# Side-chain swaps in a minibinder against a streptococcal DUF1828 protein

A phenylalanine on a helix of the target, a DUF1828 domain-containing protein from Streptococcus, was the most distinctive residue of the site. In the starting design, a 65-residue minibinder, side chains from the second and third helices gathered around its ring. All structures and binding outcomes described here came from computation, and none was measured.

Target sequence: MNEDIAYQILNRHENQYYSEDGQFVIEYKYFPIGRKGQDFLRAFDLIFSQHGKLVHYNDVQYKVINGRYGYHNGGIFDNFLSDHYAKAYLKELPHINVLADEVTVSAAQVTIYSNSIAQIKAERFIYSDELNSLENTQLLNVLNRILEELEGEENPSDENLKFLRTVARSTSELAGFAANIITILSPFL

Starting binder sequence: SFDPAEFREEVRRKLGGEQREYIDEHGVPAWRQMVGADARKLDLARLDIFLDVAAELLAEWKREQ

This is the structural model for those sequences.
Amino acid sequence: MNEDIAYQILNRHENQYYSEDGQFVIEYKYFPIGRKGQDFLRAFDLIFSQHGKLVHYNDVQYKVINGRYGYHNGGIFDNFLSDHYAKAYLKELPHINVLADEVTVSAAQVTIYSNSIAQIKAERFIYSDELNSLENTQLLNVLNRILEELEGEENPSDENLKFLRTVARSTSELAGFAANIITILSPFL
Amino acid sequence: SFDPAEFREEVRRKLGGEQREYIDEHGVPAWRQMVGADARKLDLARLDIFLDVAAELLAEWKREQ
Repeated sequence: MNEDIAYQILNRHENQYYSEDGQFVIEYKYFPIGRKGQDFLRAFDLIFSQHGKLVHYNDVQYKVINGRYGYHNGGIFDNFLSDHYAKAYLKELPHINVLADEVTVSAAQVTIYSNSIAQIKAERFIYSDELNSLENTQLLNVLNRILEELEGEENPSDENLKFLRTVARSTSELAGFAANIITILSPFL
Repeated sequence: SFDPAEFREEVRRKLGGEQREYIDEHGVPAWRQMVGADARKLDLARLDIFLDVAAELLAEWKREQ
């Protein structure tokens, strides 16, 4: 998905904006199930998942602080009754503050690590039966090594990324899973 | 801060209470997808507990089949 298409998808969703302590917040409503939900999630992650990324909203440039998913009016276990939302936390760019950009990039790497770790752990649970099969031992080991790299605040190694790309291009039943992990790791590529 | 033991008990009660009906209607893969979707909303400390309990519940369910 390219960024122009991602912005078109995001702009079709109900959204509201407000400021909080110098951060600009864009809140989107979405339904997480089906193709429309998948397209929204991919678009939101592409645009708002990387700290320090330059983005625009209503012709104003911002830097991404982070993106988060959540829900209203339901418990964390009540997926069917919850209003789902995605929040993009943004900082408006002063056009002369170069030092803020460098600090923002460093903070983005910390936030990006935590966000990617959470999403990889969720995907590992979703595919746990397949990943625990003997033929997928190497993929599970690579996945766990990537988690260790991210938990240590390091980029995934080129060796581990290459393995994921190999599986994603294969006829494996886990090719789709490997592609999902690569997408989650996009801030590090 | 939160109490990990209290959170664990709450997760087990809520998630376990709906597991059987959900799996009967939608299947195990859909149940794992739902669990994963909710897990993504949690900070890492709560996420680890939530997924550990979900894995325990699924293993218990499989042993009863």

The phenylalanine, target F125, lay against binder W31, R32, V35, L51 and A54. Further along the same target helix, binder L44 and L47 covered A118. Salt bridges bordered this patch, joining binder D48 to target K121, binder R40 to target E123, and binder R32 and K62 to target D129. Each variant was made by swapping binder residues in the current lead, the best design up to that point, and was compared with it.

## 1. R32->H and L42->W

Swapping R32->H in helix 2 and L42->W in the following loop gave a large predicted loss. R32 had rested against target F125, I126 and D129 and paired its charge with D129, whereas L42 had no lasting contact. The variant could not be placed reliably on the target. A shorter, mostly neutral histidine would probably lose the salt bridge, although the bulky tryptophan may also have contributed. The starting design remained the current lead.

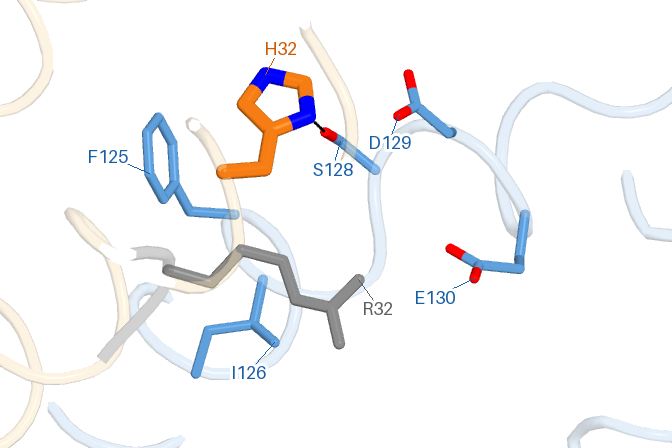
Binder R32->H near target F125, I126, S128, D129 and E130, with the old side chain in gray, the new one in orange and target residues in blue. Dashes in these pictures mark polar contacts in a single prediction; the description keeps to bonds found in a majority of the models.

## 2. L15->Q and D38->W

Together, L15->Q in helix 1 and D38->W in helix 2 were expected to enhance affinity. Neither original residue had engaged the target consistently. Q15 now formed a hydrogen bond to the backbone of target N97, while W38 formed one to the backbone of I96 and lay against I96 and V98. The binder shifted, bringing its H26 onto target P94 and its A30 and Q33 onto target L54, and K62 lost its salt bridge.

This target loop offered both polar backbone groups and nonpolar side chains, which plausibly suited an amide and an indole ring. The comparison did not separate the two swaps, and both were carried forward.

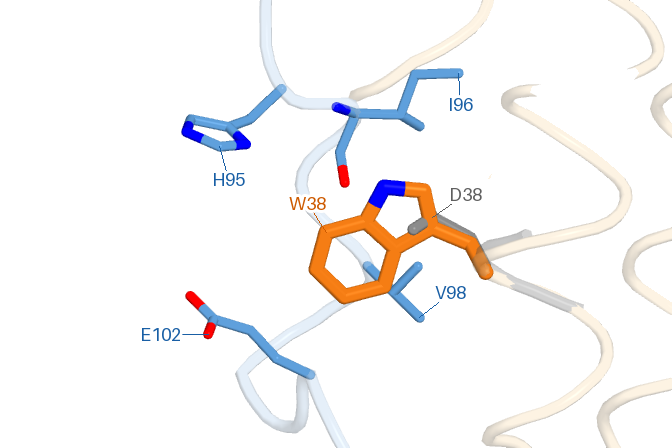
Binder D38->W with target H95, I96, V98 and E102, the old binder superimposed on the new pose.

## 3. E25->R and L47->I

Predicted affinity was essentially unchanged by E25->R in helix 1 with L47->I in helix 3. Position 25 made no persistent contact with either charge. Isoleucine met target A118 and K121 as leucine had, consistent with their similar size and nonpolar character. Binder A30 lost contact with target L54, and binder L44 with A118, at no apparent net cost. Neither swap was kept.

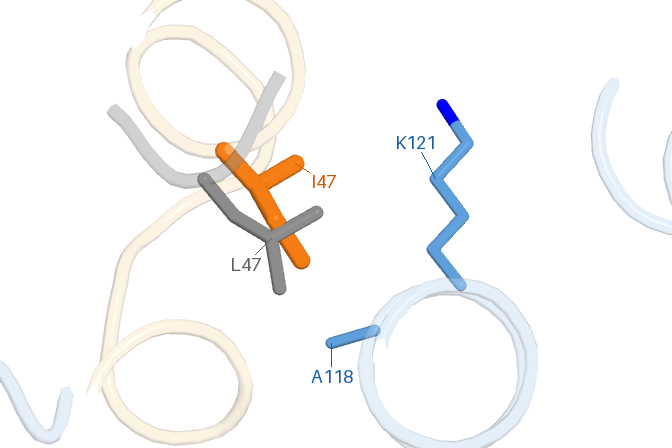
Binder L47->I beside target A118 and K121.

## 4. D43->L and L47->A

A predicted loss followed D43->L, in the loop before helix 3, combined with L47->A. D43 had sat against target A108, whereas leucine only grazed V110. Alanine at 47 no longer reached target A118 or K121. The binder also moved, taking its Y22 and H26 off target P94 and its A30 off L54. A gap left by the small alanine was a reasonable explanation, but the loop swap could have shared the blame. The current lead was retained.

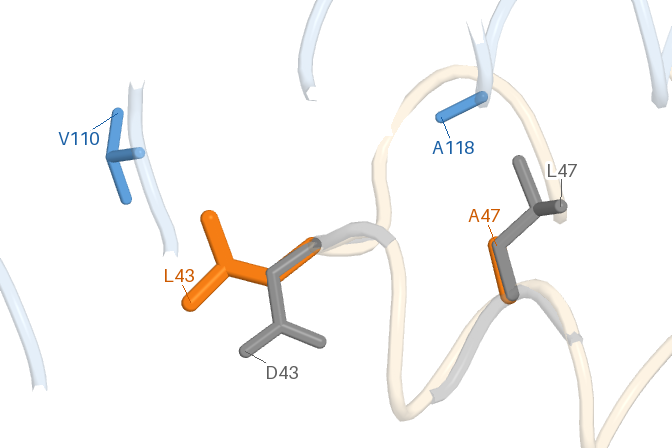
Binder D43->L and L47->A with target V110 and A118, the old binder superimposed on the new pose.

## 5. F7->L and L44->M

The pair F7->L in helix 1 and L44->M in helix 3 was expected to reduce affinity greatly. L44 had nestled against target S114, I117 and A118, while F7 had no regular target partner. No dependable bound arrangement emerged for the variant. Flexible methionine may have fitted this surface less well than branched leucine, or removing the aromatic ring may have disturbed the binder's own fold. Both swaps were dropped.

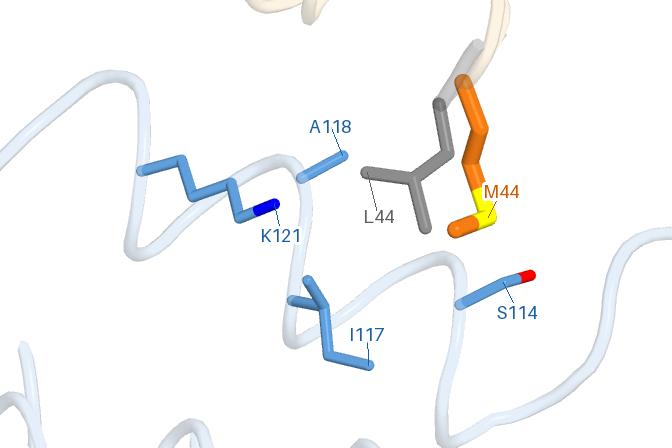
Binder L44->M with target S114, I117, A118 and K121, the variant overlaid on the earlier design's pose.

## 6. L47->I

On its own, L47->I left predicted affinity about level. Isoleucine again preserved the contacts with target A118 and K121, although binder Q33 parted from target L54 and binder L44 from A118. As in variant 3, the position appeared to accept either branched nonpolar side chain. The current lead kept its leucine.

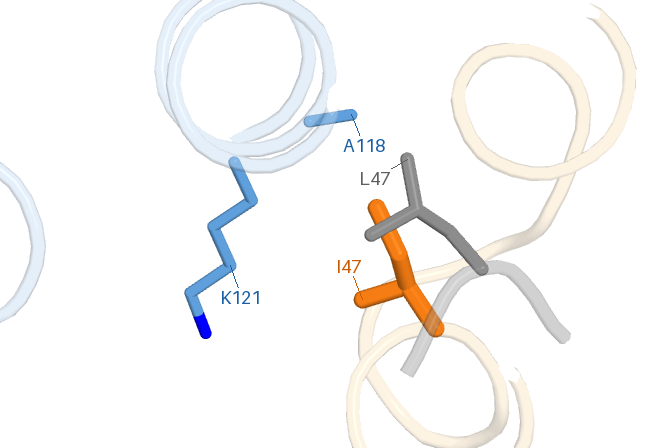
The single binder swap L47->I next to target A118 and K121.

## 7. R40->Q and F50->A

Combining R40->Q in helix 2 with F50->A in helix 3 produced a predicted gain. In the current lead, R40 had lain along target Q119 and A122, and glutamine kept only the A122 contact. Position 50 had no sustained target contact before or after, and binder A30 and Q33 both left target L54. These contact changes did not explain the gain. Both swaps were carried forward.

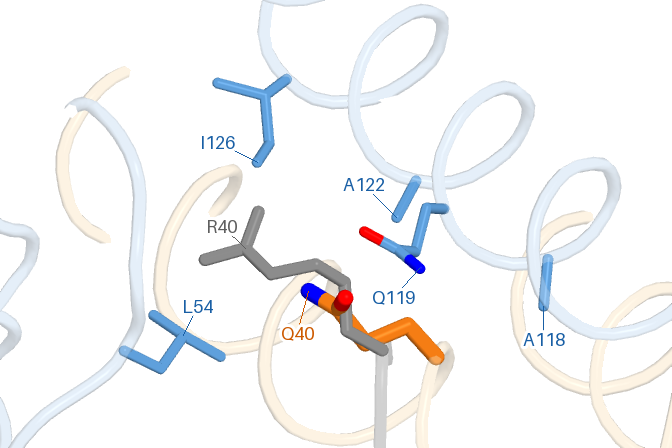
Binder R40->Q among target L54, A118, Q119, A122 and I126.

## 8. V28->K and K62->N

V28->K in helix 2 and K62->N in helix 3 brought a large predicted loss. Both original residues had only brushed target D129. The new K28 did the same, without forming a salt bridge, and N62 had no stable contact. The pose changed, and binder Q33 came away from target I126. Such small local differences did not account for the size of the loss, and neither swap was adopted.

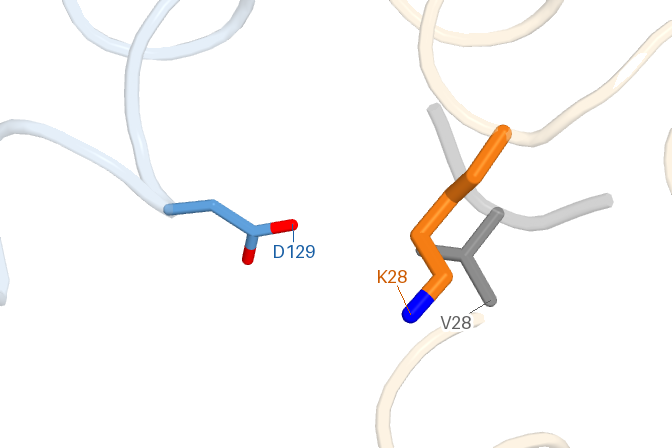
Binder V28->K near target D129.

## 9. R32->L

The single swap R32->L was expected to reduce affinity sharply. Leucine still lay against target F125 and I126, but lacked arginine's hydrogen bond to the F125 backbone and its salt bridge with D129. The binder shifted and its K62 paired with D129, which evidently did not compensate. The result suggested that position 32 needed arginine's charged, hydrogen-bonding tip as well as its hydrocarbon stem, a reading that also fitted the histidine of variant 1. R32 stayed.

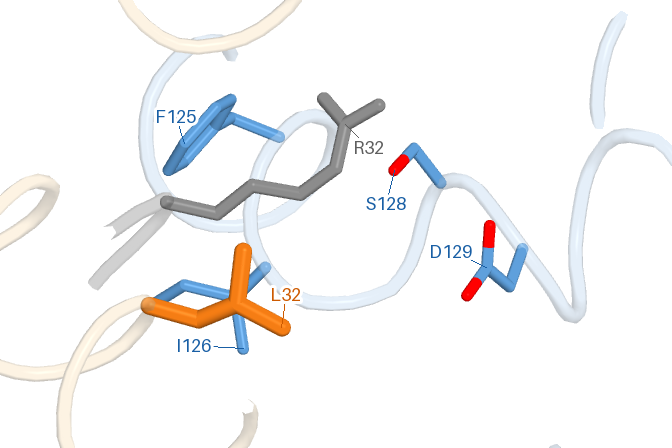
Binder R32->L with target F125, I126, S128 and D129.

## 10. Q40->R

The reversal Q40->R was expected to enhance affinity. Glutamine had touched only target A122. In an adjusted pose, arginine lay against Q119 and A122, made backbone and side-chain hydrogen bonds with Q119, and formed a salt bridge with E123. Binder K14 also settled onto target L99. Arginine's reach and positive charge probably suited this polar, acidic edge of the helix, and the variant became the current lead.

It differed from variant 2 only by F50->A, which marked that swap as favorable in the predictions. Because A50 had shown no direct contact, its effect may have come through the binder's internal packing.

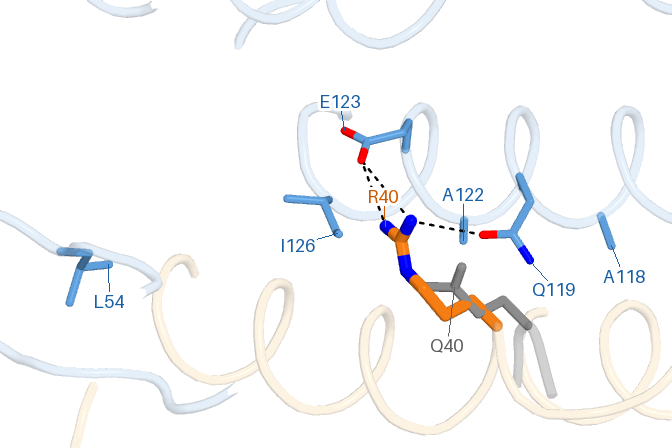
Binder Q40->R among target L54, A118, Q119, A122, E123 and I126.

## 11. Q15->L

The reversal Q15->L resulted in a predicted loss. In the current lead, Q15 rested on target I96 and L99, whereas leucine held neither contact. As the binder moved, its K14 left target L99, its Q33 left I126, and its R32 lost the hydrogen bond to F125. New salt bridges from binder R32 to target E130 and from binder K62 to D129 did not make up the difference. Glutamine seemed to support a better placement against the loop, even though its neighbors there were nonpolar, and it was retained.

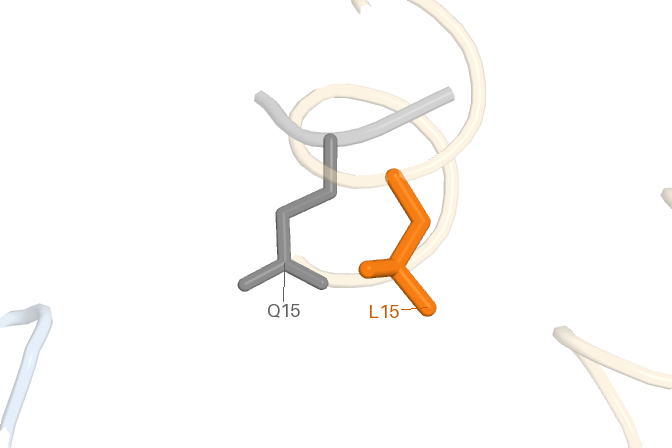
Binder Q15->L, the old binder superimposed on the new pose, with no target residue near enough to be drawn.

## 12. E10->L and K14->W

Two helix 1 swaps, E10->L and K14->W, were together expected to reduce affinity. E10 had skimmed target L99 and V103, and K14 had leaned on L99. Both new side chains instead met target P94, with W14 also reaching L93, while binder H26 lost its place on P94 in the altered pose. The added nonpolar groups may simply have traded existing contacts for less useful ones. The current lead was unchanged.

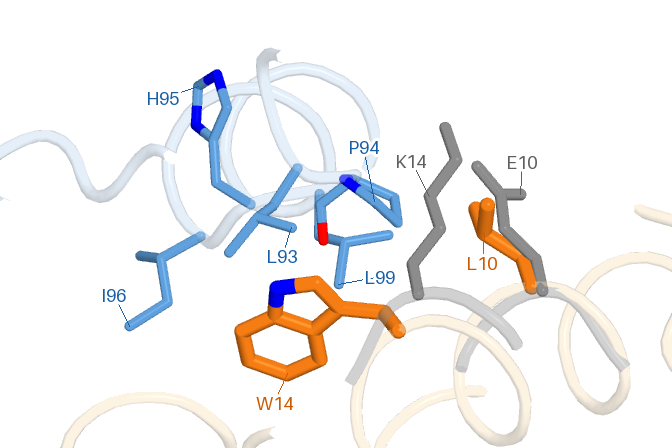
Binder K14->W and E10->L with target L93, P94, H95, I96 and L99, the old binder superimposed on the new pose.

## 13. A30->F and L51->Q

A large predicted loss accompanied A30->F in helix 2 and L51->Q in helix 3. A30 had contacted target L54, and L51 had lain against K121 and F125. Modelling found no convincing pose for the variant. Phenylalanine could have crowded position 30, and glutamine could have put a polar group into a nonpolar contact, but the pair did not distinguish these causes. Neither swap was kept.

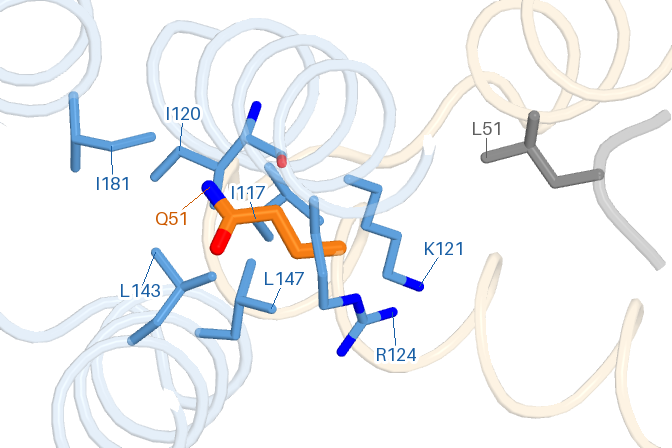
Binder L51->Q with target I117, I120, K121 and R124 among the residues drawn, the variant overlaid on the earlier design's pose.

## 14. L51->E

L51->E alone was expected to reduce affinity severely. Leucine's contacts with target K121 and F125 gave way to a complex too uncertain to interpret. Although glutamate might in principle have paired with K121, burying a charge beside the F125 ring probably cost more than such a pair could return. A need for nonpolar character here also agreed with variant 13. L51 was retained.

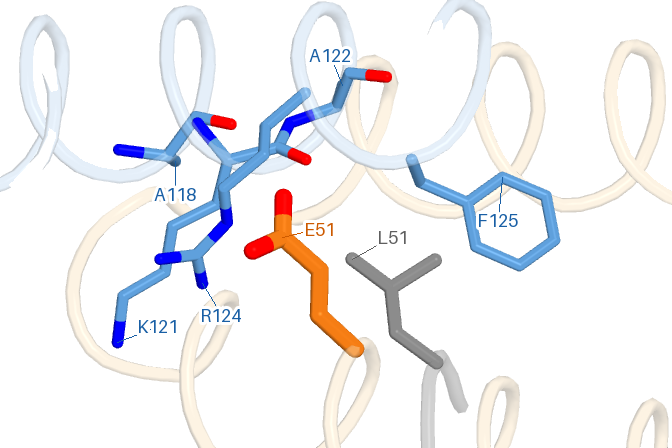
Binder L51->E with target A118, K121, A122, R124 and F125, the variant overlaid on the earlier design's pose.

## 15. R46->G

Swapping R46->G in helix 3 led to a predicted loss. Arginine had formed a hydrogen bond to the backbone of target T104, and glycine, lacking a side chain, offered no replacement. The missing bond was a likely cause, perhaps compounded by glycine's tendency to loosen helices. The swap was set aside.

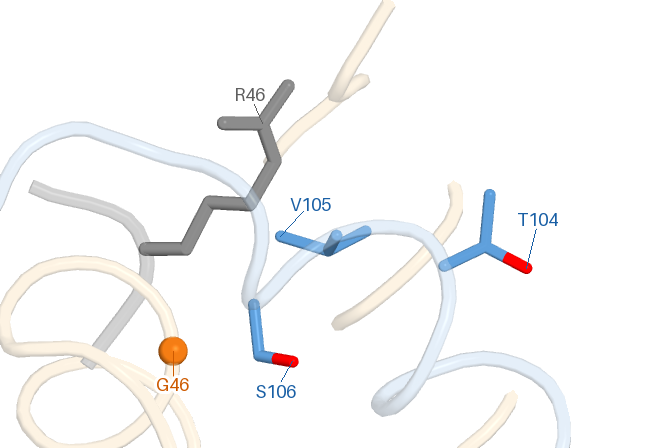
Binder R46->G near target T104, V105 and S106.

## 16. D43->L and L44->Y

The adjacent swaps D43->L and L44->Y gave a large predicted loss. In the current lead, D43 touched target V105 and formed a hydrogen bond to the S106 backbone, while L44 fitted against S114, I117 and A118. The variant's position on the target could not be established. Leucine lacked aspartate's polar group, and tyrosine may have been too bulky for its site. Both positions had featured in earlier predicted losses, but neither was ever changed alone. The swaps were not adopted.

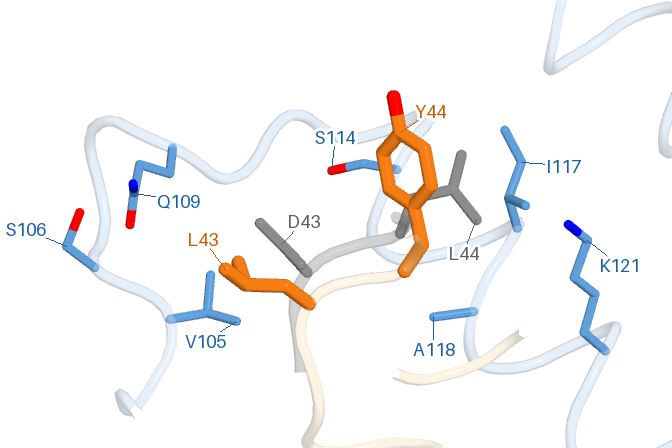
Binder L44->Y and D43->L with target V105, S106, Q109, S114, I117, A118 and K121.

## The resulting design and the target's preferences

Variant 10 was the best design overall. It carried L15->Q, D38->W and F50->A, had a confidently modelled interface, and showed a large predicted gain over the start.

Final binder sequence: SFDPAEFREEVRRKQGGEQREYIDEHGVPAWRQMVGAWARKLDLARLDIALDVAAELLAEWKREQ

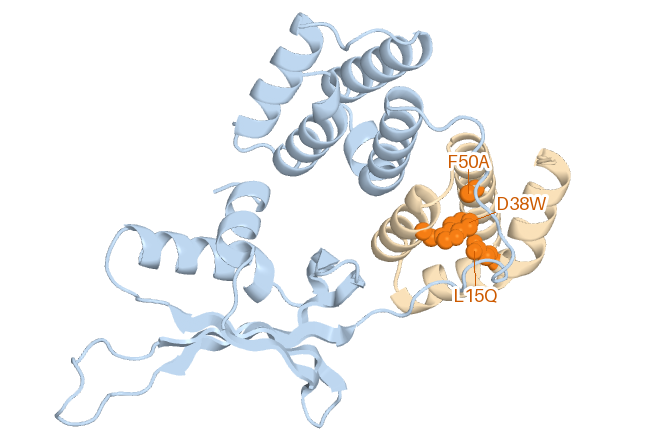
The whole final complex, with the target in pale blue, the binder in pale orange and side chains that differ from the start as orange spheres.

The predictions favored a nonpolar binder surface along the target helix from S114 to F125. The clearest case was leucine at binder position 51, which shared target F125 with the unvaried W31, V35 and A54. Leucine or isoleucine served at 47, and paired swaps gave less direct support for leucine at 44. Around this surface, single swaps favored arginine at binder 32 for target D129 and the F125 backbone, at 40 for Q119 and E123, and at 46 for the T104 backbone. Against the target loop from I96 to L99, the models preferred glutamine at binder 15, accompanied by a tryptophan at 38 that was never tested alone. Alanine was preferred to phenylalanine at 50, apparently for indirect reasons.

The predictions argued against a negative charge at binder 51 and against replacing the interface arginines with shorter, neutral residues. Less certainly, because the swaps came in pairs, they also argued against glutamine at 51, alanine at 47, leucine in place of D43, and aromatic bulk at 14, 30 or 44.